The target is the Type II secretion system protein from Gammaproteobacteria.

Target sequence: MTFLQHALLGFALVTTCSAAHSSETSEQAQVALELQQMLDAARQYQADTGKALPITSDTDLAYGYLAIDHLIENPGVKGWNGPYLPYNNDWFGFEQYVAHPEYIAAQLLAKQDTQWSKGSTPEGCNASSQKCKVASCIWSVPEHVAKGINQQFDGVWNDSDVDSEGLVRFEGGLVWIVCMTGQDY

Starting minibinder sequence: MSKSDREKVEEKKRELADMGLSEREVAETIIVGMALILAGVDPFSMTPEELYEEWKRRKAERERRR

Backbone model:
């Protein structure tokens, strides 16, 4: 009697855990894929045009925000053979954001290849910077998605609000932002 | 059921437009909201008037530095 009851509960638990795990892995995998596709799109733009995406002047240049909307609409650059990303809209006419169908925004950055500070810090690239990376970011992902992607690519579950180094970095708070570092800028 | 973060942004945009702000003012105020998120301040809990006042404050500070 008791053994049979524990066996039935064990079957139900395993089934429930499998379904929950599968759903969680699917969102994590989708966000990681999009971060990689954004980096690949920036590479293809540079291969086609011979130019890096420009750092926008719409905000403080020290943040290194790239004109990601140039991957969606031809900015008039010779060799452009886009669109390079499947996003349909720029973000309210601003070059540095594109609309994401689920999250707040998608963004590309030119950041110094150093440990990033938490919060709004001016660690973007400029003409005097020696070592820069392109980074893709998605705003307002779930916390567990950001941390899961970090574990997947950097091999460590970081249970803090900030991951400031490695391939995947994140910043948490009201909104979780997950980034993936890629090619040289 | 809570709104998606994208729906919250669109609602804030409409609220700012309803105040009679120009399209440029609405867009710039939304960008201030993005900066507030990075600073750990919740723009979605602010009224559209409060958010616009923050934009004006930041604009005045930038003009003083020039």
């Amino acid at each position: 009697m008791t053994f049979l009851q524990h066996a039935l509960l064990g079957f139900a638990l395993v089934t429930t855990c499998s379904a929950a795990h599968s759903s969680e892995t699917s969102e994590q995998a989708q966000v990681a894929l999009e971060l990689q596709q954004m980096l690949d799109a920036a590479r293809q733009y540079q291969a086609d045009t011979g130019k890096a995406l420009p750092i926008t002047s719409d905000t403080d240049l020290a943040y290194g925000y790239l004109a990601i909307d140039h991957l969606i609409e031809n900015p008039g650059v010779k060799g452009w053979n886009g669109p390079y990303l499947p996003y349909n809209n720029d973000w309210f006419g601003f070059e540095q954001y594109v609309a994401h169908p689920e999250y707040i925004a998608a963004q590309l950055l030119a950041k110094q290849d150093t440990q990033w500070s938490k919060g709004s810090t001016p660690e973007g690239c400029n003409a005097s910077s020696q070592k820069c990376k392109v980074a893709s970011c998605i705003w307002s992902v779930p916390e567990h998605v950001a941390k899961g992607i970090n574990q997947q690519f950097d091999g460590v579950w970081n249970d803090s609000d900030v991951d400031s180094e490695g391939l995947v970095r994140f910043e948490g708070g009201l909104v979780w932002i997950v980034c993936m570092t890629g090619q040289d800028y | 059921m809570s709104k998606s973060d994208r729906e919250k942004v669109e609602e804030k945009k409409r609220e700012l437009a309803d105040m009679g702000l120009s399209e440029r003012e609405v867009a710039e105020t939304i960008i201030v909201g993005m900066a507030l998120i990075l600073a750990g301040v919740d723009p979605f809990s602010m009224t559209p008037e409060e958010l616009y006042e923050e934009w004006k404050r930041r604009k005045a500070e930038r003009e003083r530095r020039r």

Every structure and binding outcome here comes from computation, not from experiment.

Q: The starting design has no reliable placement on the target, so its S4, A27 and D42 have no assignable contacts. Rank S4K/A27D/D42E against it: which is predicted to bind more strongly?

A: The starting design is predicted to bind more strongly and remains the running best. The variant finds no convincing placement either, so contacts cannot explain the difference.

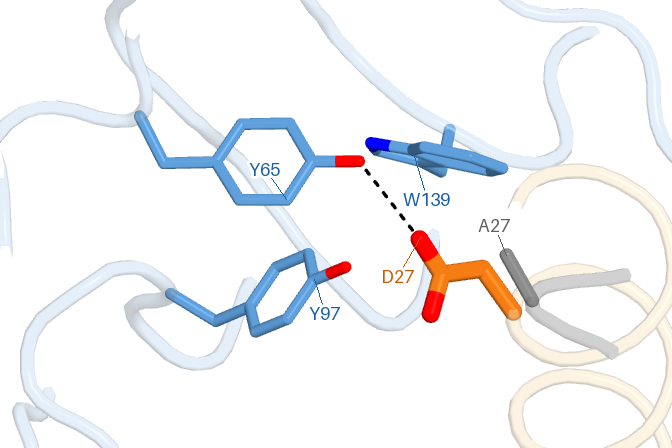
Binder A27D near target Y65, Y97 and W139, with the old binder overlaid on the variant's pose, the old side chain gray, the new one orange and target residues blue. The close-ups each come from a single predicted structure, whose polar contacts are dashed; some don't hold up in repeat predictions, and the text doesn't count them.

Q: Binder A27, I31 and A35, all in helix 2, likewise have no defined partners. For A27Y/I31N/A35D, in which direction, if any, does predicted binding move?

A: Sharply upward: predicted binding improves, and this becomes the running best. Y27 lies against target W91, F92 and F94, N31 meets target Y97, and D35 hydrogen-bonds to target Y65. An aromatic ring and two polar groups plausibly suit this surface of rings and hydroxyls, though no single substitution can take the credit.

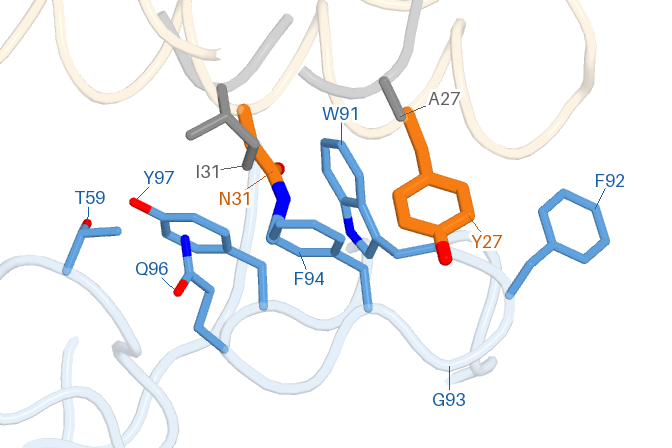
Binder I31N and A27Y beside target W91, F92, F94 and Y97.

Q: In binder helix 1, D5 contacts target I104 and hydrogen-bonds to target S140, while the binder's loop residue F44 grazes I104. Would D5Q/F44L be expected to bind less well than the running best?

A: Yes, far less well in the prediction. The variant no longer docks convincingly. The longer, neutral glutamine may fail to reproduce aspartate's hydrogen bond, but F44L could also contribute.

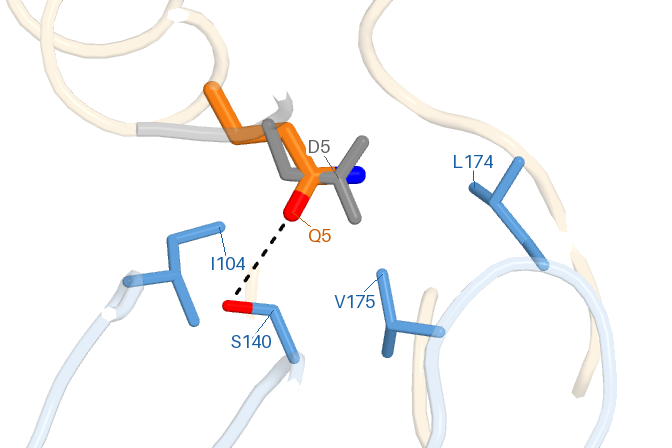
Binder D5Q with target I104, S140, L174 and V175.

Q: Binder M34, in helix 2, nestles among target Y97, I104 and W139, and R62, in binder helix 3, brushes target T59. How does M34V/R62F fare against the running best?

A: It is predicted to fare much worse, with no dependable binding position. Valine is probably too short to fill methionine's space and is less suited to a helix, although its effect cannot be separated from that of R62F.

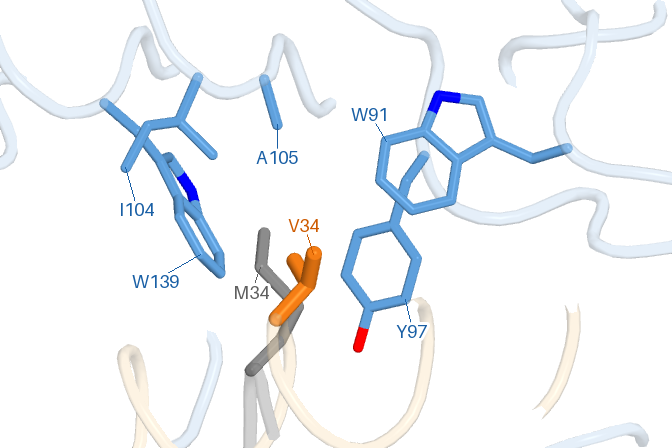
Binder M34V among target W91, Y97, I104 and W139.

Q: Binder E23, in helix 2, only skims target F92, as binder R62 does target T59. Should E23S/R62Y go forward into affinity maturation?

A: No; it seems to undermine predicted binding severely, leaving the binder's placement uncertain. Such faint original contacts do not explain the drop. Both aromatic replacements of R62 accompany large losses, but neither is tested alone.

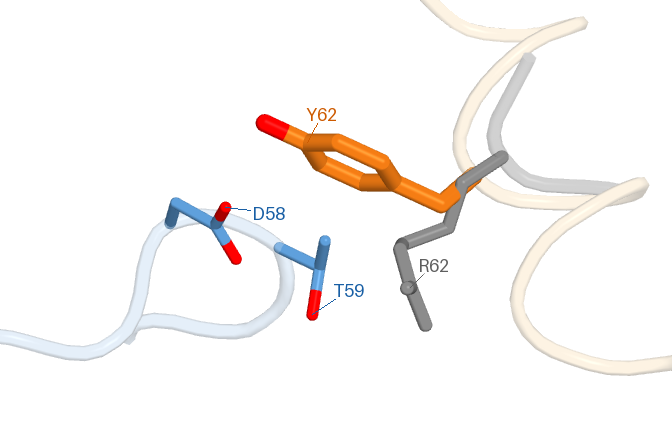
Binder R62Y near target D58 and T59, with the variant overlaid on the earlier design's pose.

Q: In binder helix 1, D5 touches target I104 and S140, while R6 forms a salt bridge with target D90 and rests on target E102 and Y103. Rank D5S/R6Y against the running best: which is predicted to bind more strongly?

A: The running best, by a wide computed margin. The variant has no trustworthy docked arrangement. Giving up the salt bridge while disturbing the hydrogen bond to target S140 may loosen helix 1.

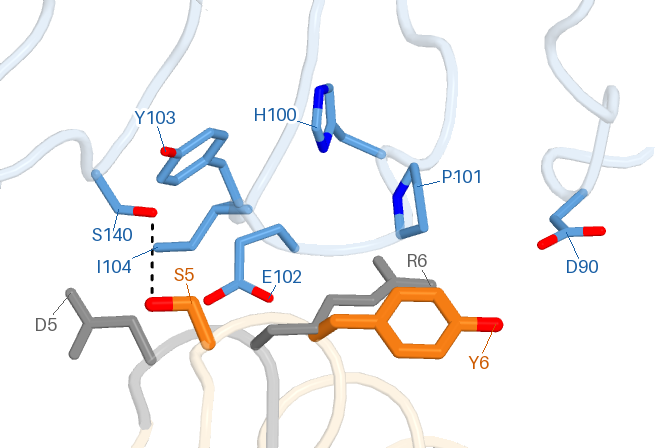
Binder D5S and R6Y with target D90, E102, Y103, I104 and S140.

Q: Binder N31 sits against target Y97, and binder D35 hydrogen-bonds to target Y65. For N31M/D35W, what is the direction of any change in predicted binding?

A: Steeply downward: modelled binding deteriorates, and no clear docking emerges. Two compact polar residues become larger and greasier, which may crowd the interface as well as remove the carboxylate that accepts the hydrogen bond.

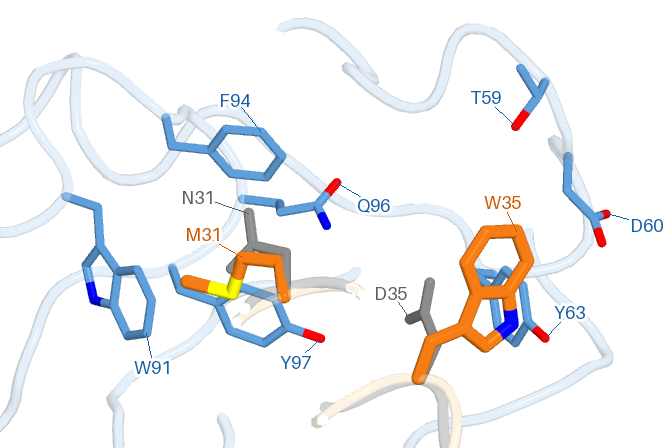
Binder N31M and D35W near target Y63, W91 and Y97, with the variant superimposed on the earlier design's pose.

Q: Along binder helix 2, E23 grazes target F92, D35 bonds to target Y65, and L38 leans on target W139. Would E23D/D35S/L38A be expected to bind less well than the running best?

A: Yes, it is predicted to bind less well. D23 and S35 make no lasting contact, and A38 only brushes target G119, W139 and E171. Binder I37 gains contact with target L174, but binder D5 loses its hydrogen bond to target S140. The shorter side chains probably fall short of their partners.

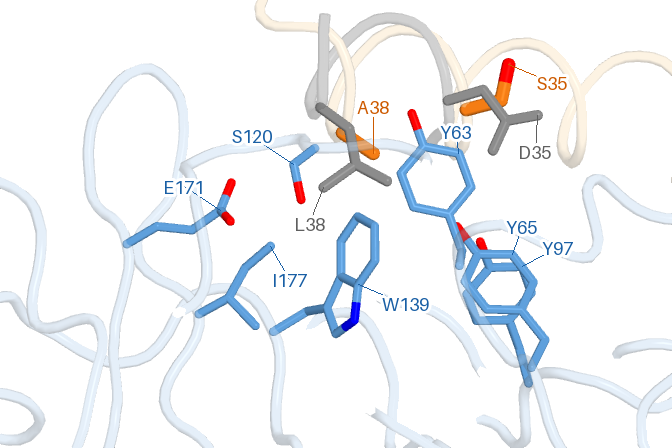
Binder L38A and D35S with target Y63, Y65, W139 and E171.

Q: Binder E23 lightly touches target F92, and R66, at the binder's tail, has no consistent partner. How does E23K/R66A fare compared with the running best?

A: It fares better in the prediction, and both substitutions are kept. K23 still only grazes target F92, and A66 remains unengaged, so contacts do not account for the gain. The redistributed charge might suit the target's acidic residues.

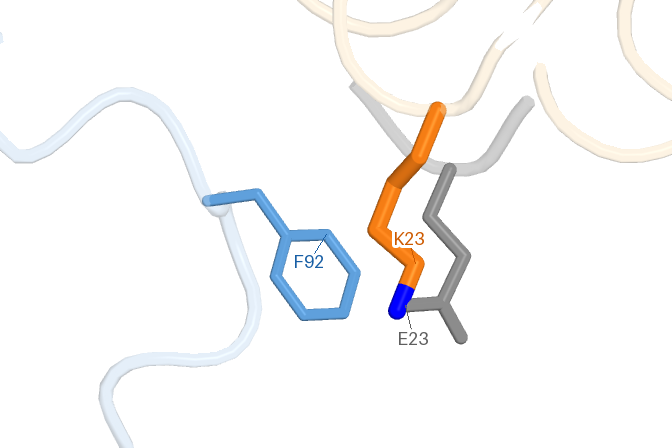
Binder E23K beside target F92.

Q: In this running best, binder R6 hydrogen-bonds to the backbone of target H100 and lies along target E102 and Y103. Should R6Y alone go into affinity maturation?

A: No; it seems to weaken modelled binding. Y6 rests on target P101 and E102 without the backbone bond. Binder K13 picks up target W91 and F92, and binder I37 picks up target V175, but binder D35 loses its bond to target Y65. A flexible, positive hydrogen-bond donor probably suits this loop better than a ring.

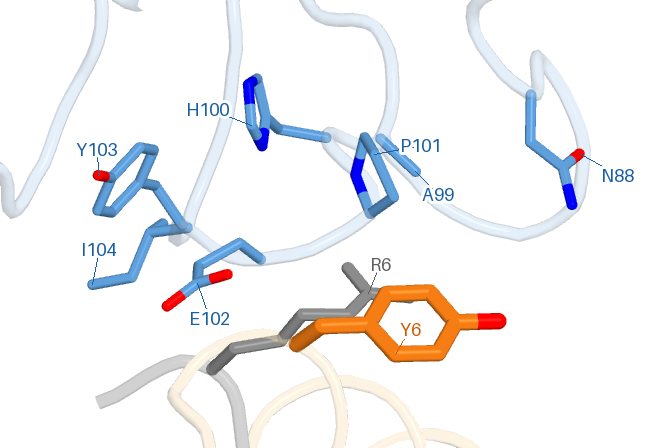
Binder R6Y with target H100, P101, E102 and Y103.

Q: Binder G40, in the loop after helix 2, makes glancing contact with target L174. Rank G40V against the running best: which is predicted to bind more strongly?

A: The running best is computed to be far stronger, and the variant cannot be placed with confidence. Glycine permits backbone angles that valine resists, so the loop may distort, or there may simply be no room for a side chain.

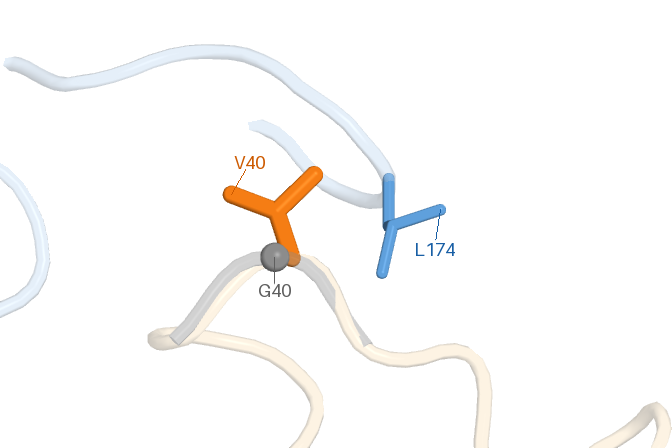
Binder G40V beside target L174, with the variant overlaid on the earlier design's pose.

Q: Binder Y27 presses against target W91 and F92. Binder D35 bonds to target Y65 but sits near the like charge of target D60. For Y27V/D35A, which way, if any, does predicted binding go?

A: Far downward in the prediction. V27 contacts target D58 and F94 instead, A35 has no stable partner, and binder R6 loses contact with target E102. Any relief of charge repulsion seems outweighed by losing the ring and the hydrogen bond together.

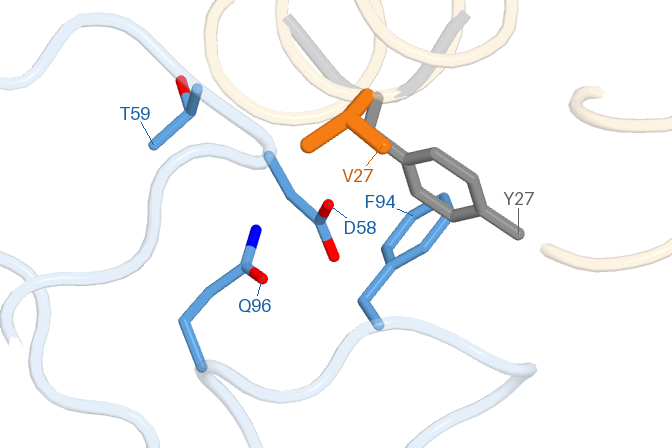
Binder Y27V near target D58, T59, F94 and Q96, with the old binder overlaid on the variant's pose.

Q: Binder N31 now hydrogen-bonds to target W91 as well as touching target Y97, and binder D35 bonds to target Y65 near target D60. Would N31W/D35Y be expected to bind less well than the running best?

A: Yes, predicted binding is much weaker. W31 meets target Q96 and Y97, and Y35 meets target Y63 and Y65, but the binder shifts. Its M34 gains target F92, while its R6 loses target E102 and its I30 loses target W91. The bulky rings likely displace the helix, besides sacrificing the hydrogen bonds.

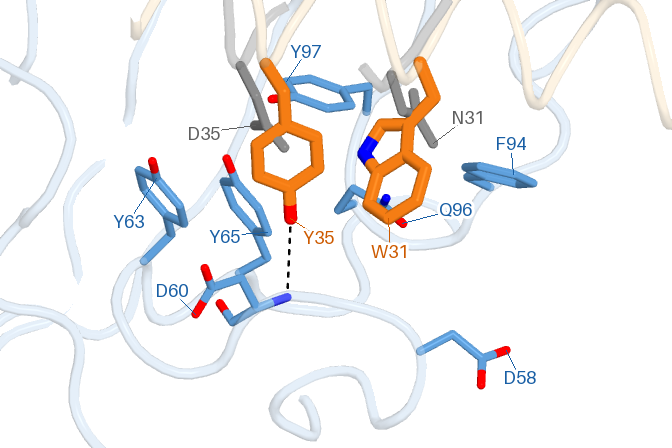
Binder N31W and D35Y with target Y63, Y65, Q96 and Y97.

Q: Binder R6 still bonds to the backbone of target H100 and contacts target E102 and Y103. How does R6K fare compared with the running best?

A: It is predicted to fare better and is carried forward. K6 keeps the backbone bond and those contacts, and adds target P101. Unlike tyrosine, lysine preserves the positive charge and flexibility, and its smaller tip may fit this loop more closely than arginine's.

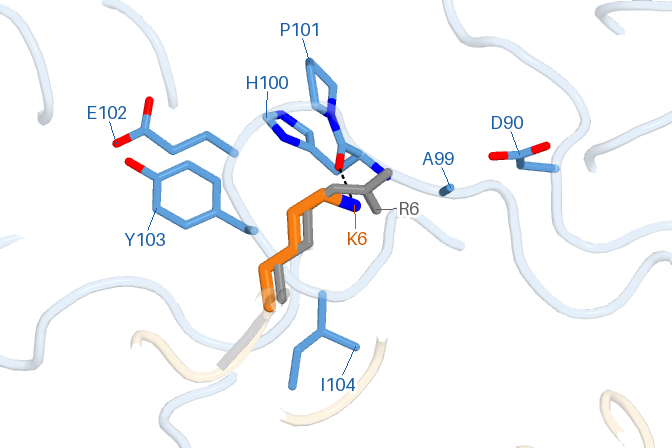
Binder R6K with target D90, H100, P101, E102 and Y103.

Q: Binder Y27 now hydrogen-bonds to the backbone of target D90 and lies against target D90, W91 and F94. Binder M34 contacts target W91, Y97, I104 and W139, and binder L38 contacts target Y63 and W139. Should Y27F/M34E/L38K go into affinity maturation?

A: No; predicted binding falls steeply, and no reliable docking remains. Phenylalanine lacks tyrosine's hydrogen-bonding hydroxyl, while glutamate and lysine bring charges to a largely nonpolar patch. Burying those charges is probably costly, though the three effects are not separated.

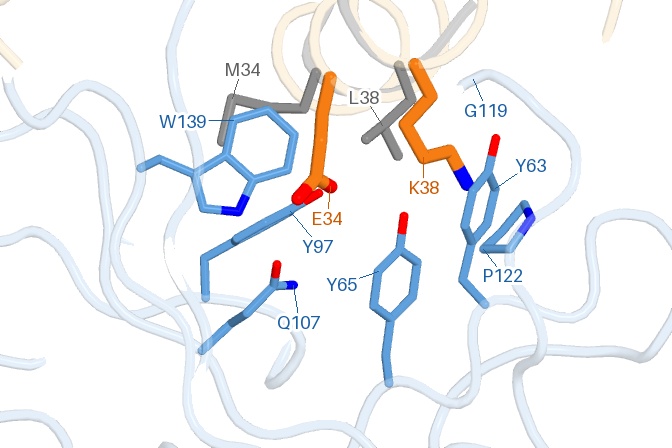
Binder M34E and L38K near target Y63, Y97 and W139, with the variant superimposed on the earlier design's pose.

The best design overall carries R6K/E23K/A27Y/I31N/A35D/R66A. It has a confidently modelled interface and is predicted to bind far better than the start.

Final sequence: MSKSDKEKVEEKKRELADMGLSKREVYETINVGMDLILAGVDPFSMTPEELYEEWKRRKAERERRA

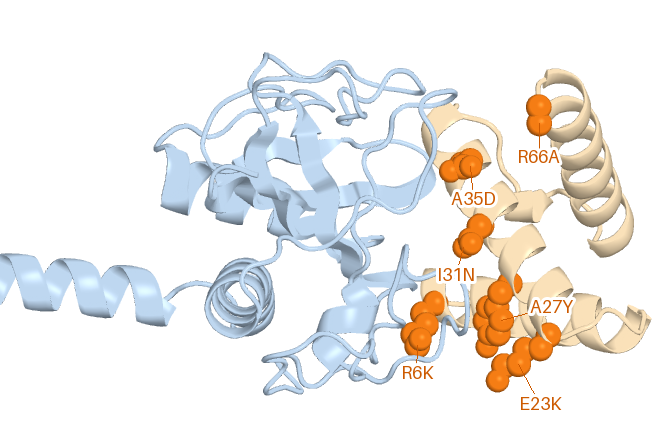
The whole final complex, with the target pale blue, the binder pale orange and side chains that differ from the start as orange spheres.

The predictions favor a binder whose helix 2 covers the target's aromatic surface. They favor tyrosine at binder position 27, against target W91 and F94 and bonded to the D90 backbone, with compact polar residues at 31 and 35 facing target Y97 and Y65. These three are supported as a set. Around them, binder I30, M34, I37 and L38 supply nonpolar contact across target Y63, W91, Y97, I104, W139, L174 and V175, and the binder's loop residue D42 also meets L174.

On helix 1, the predictions prefer lysine at position 6 to arginine, and arginine to tyrosine, for the target loop from H100 to Y103. Binder D5 and V9 rest on target I104, with D5 also reaching target S140. Binder K23 and A66 are favored as a pair, for reasons that remain unclear.

The predictions disfavor valine in place of binder G40. From combined substitutions, and so less certainly, they also argue against bulky residues at 31 and 35, shrinking 27 or 35, shortened or charged side chains at 34 and 38, replacing D5, and aromatic rings at 62.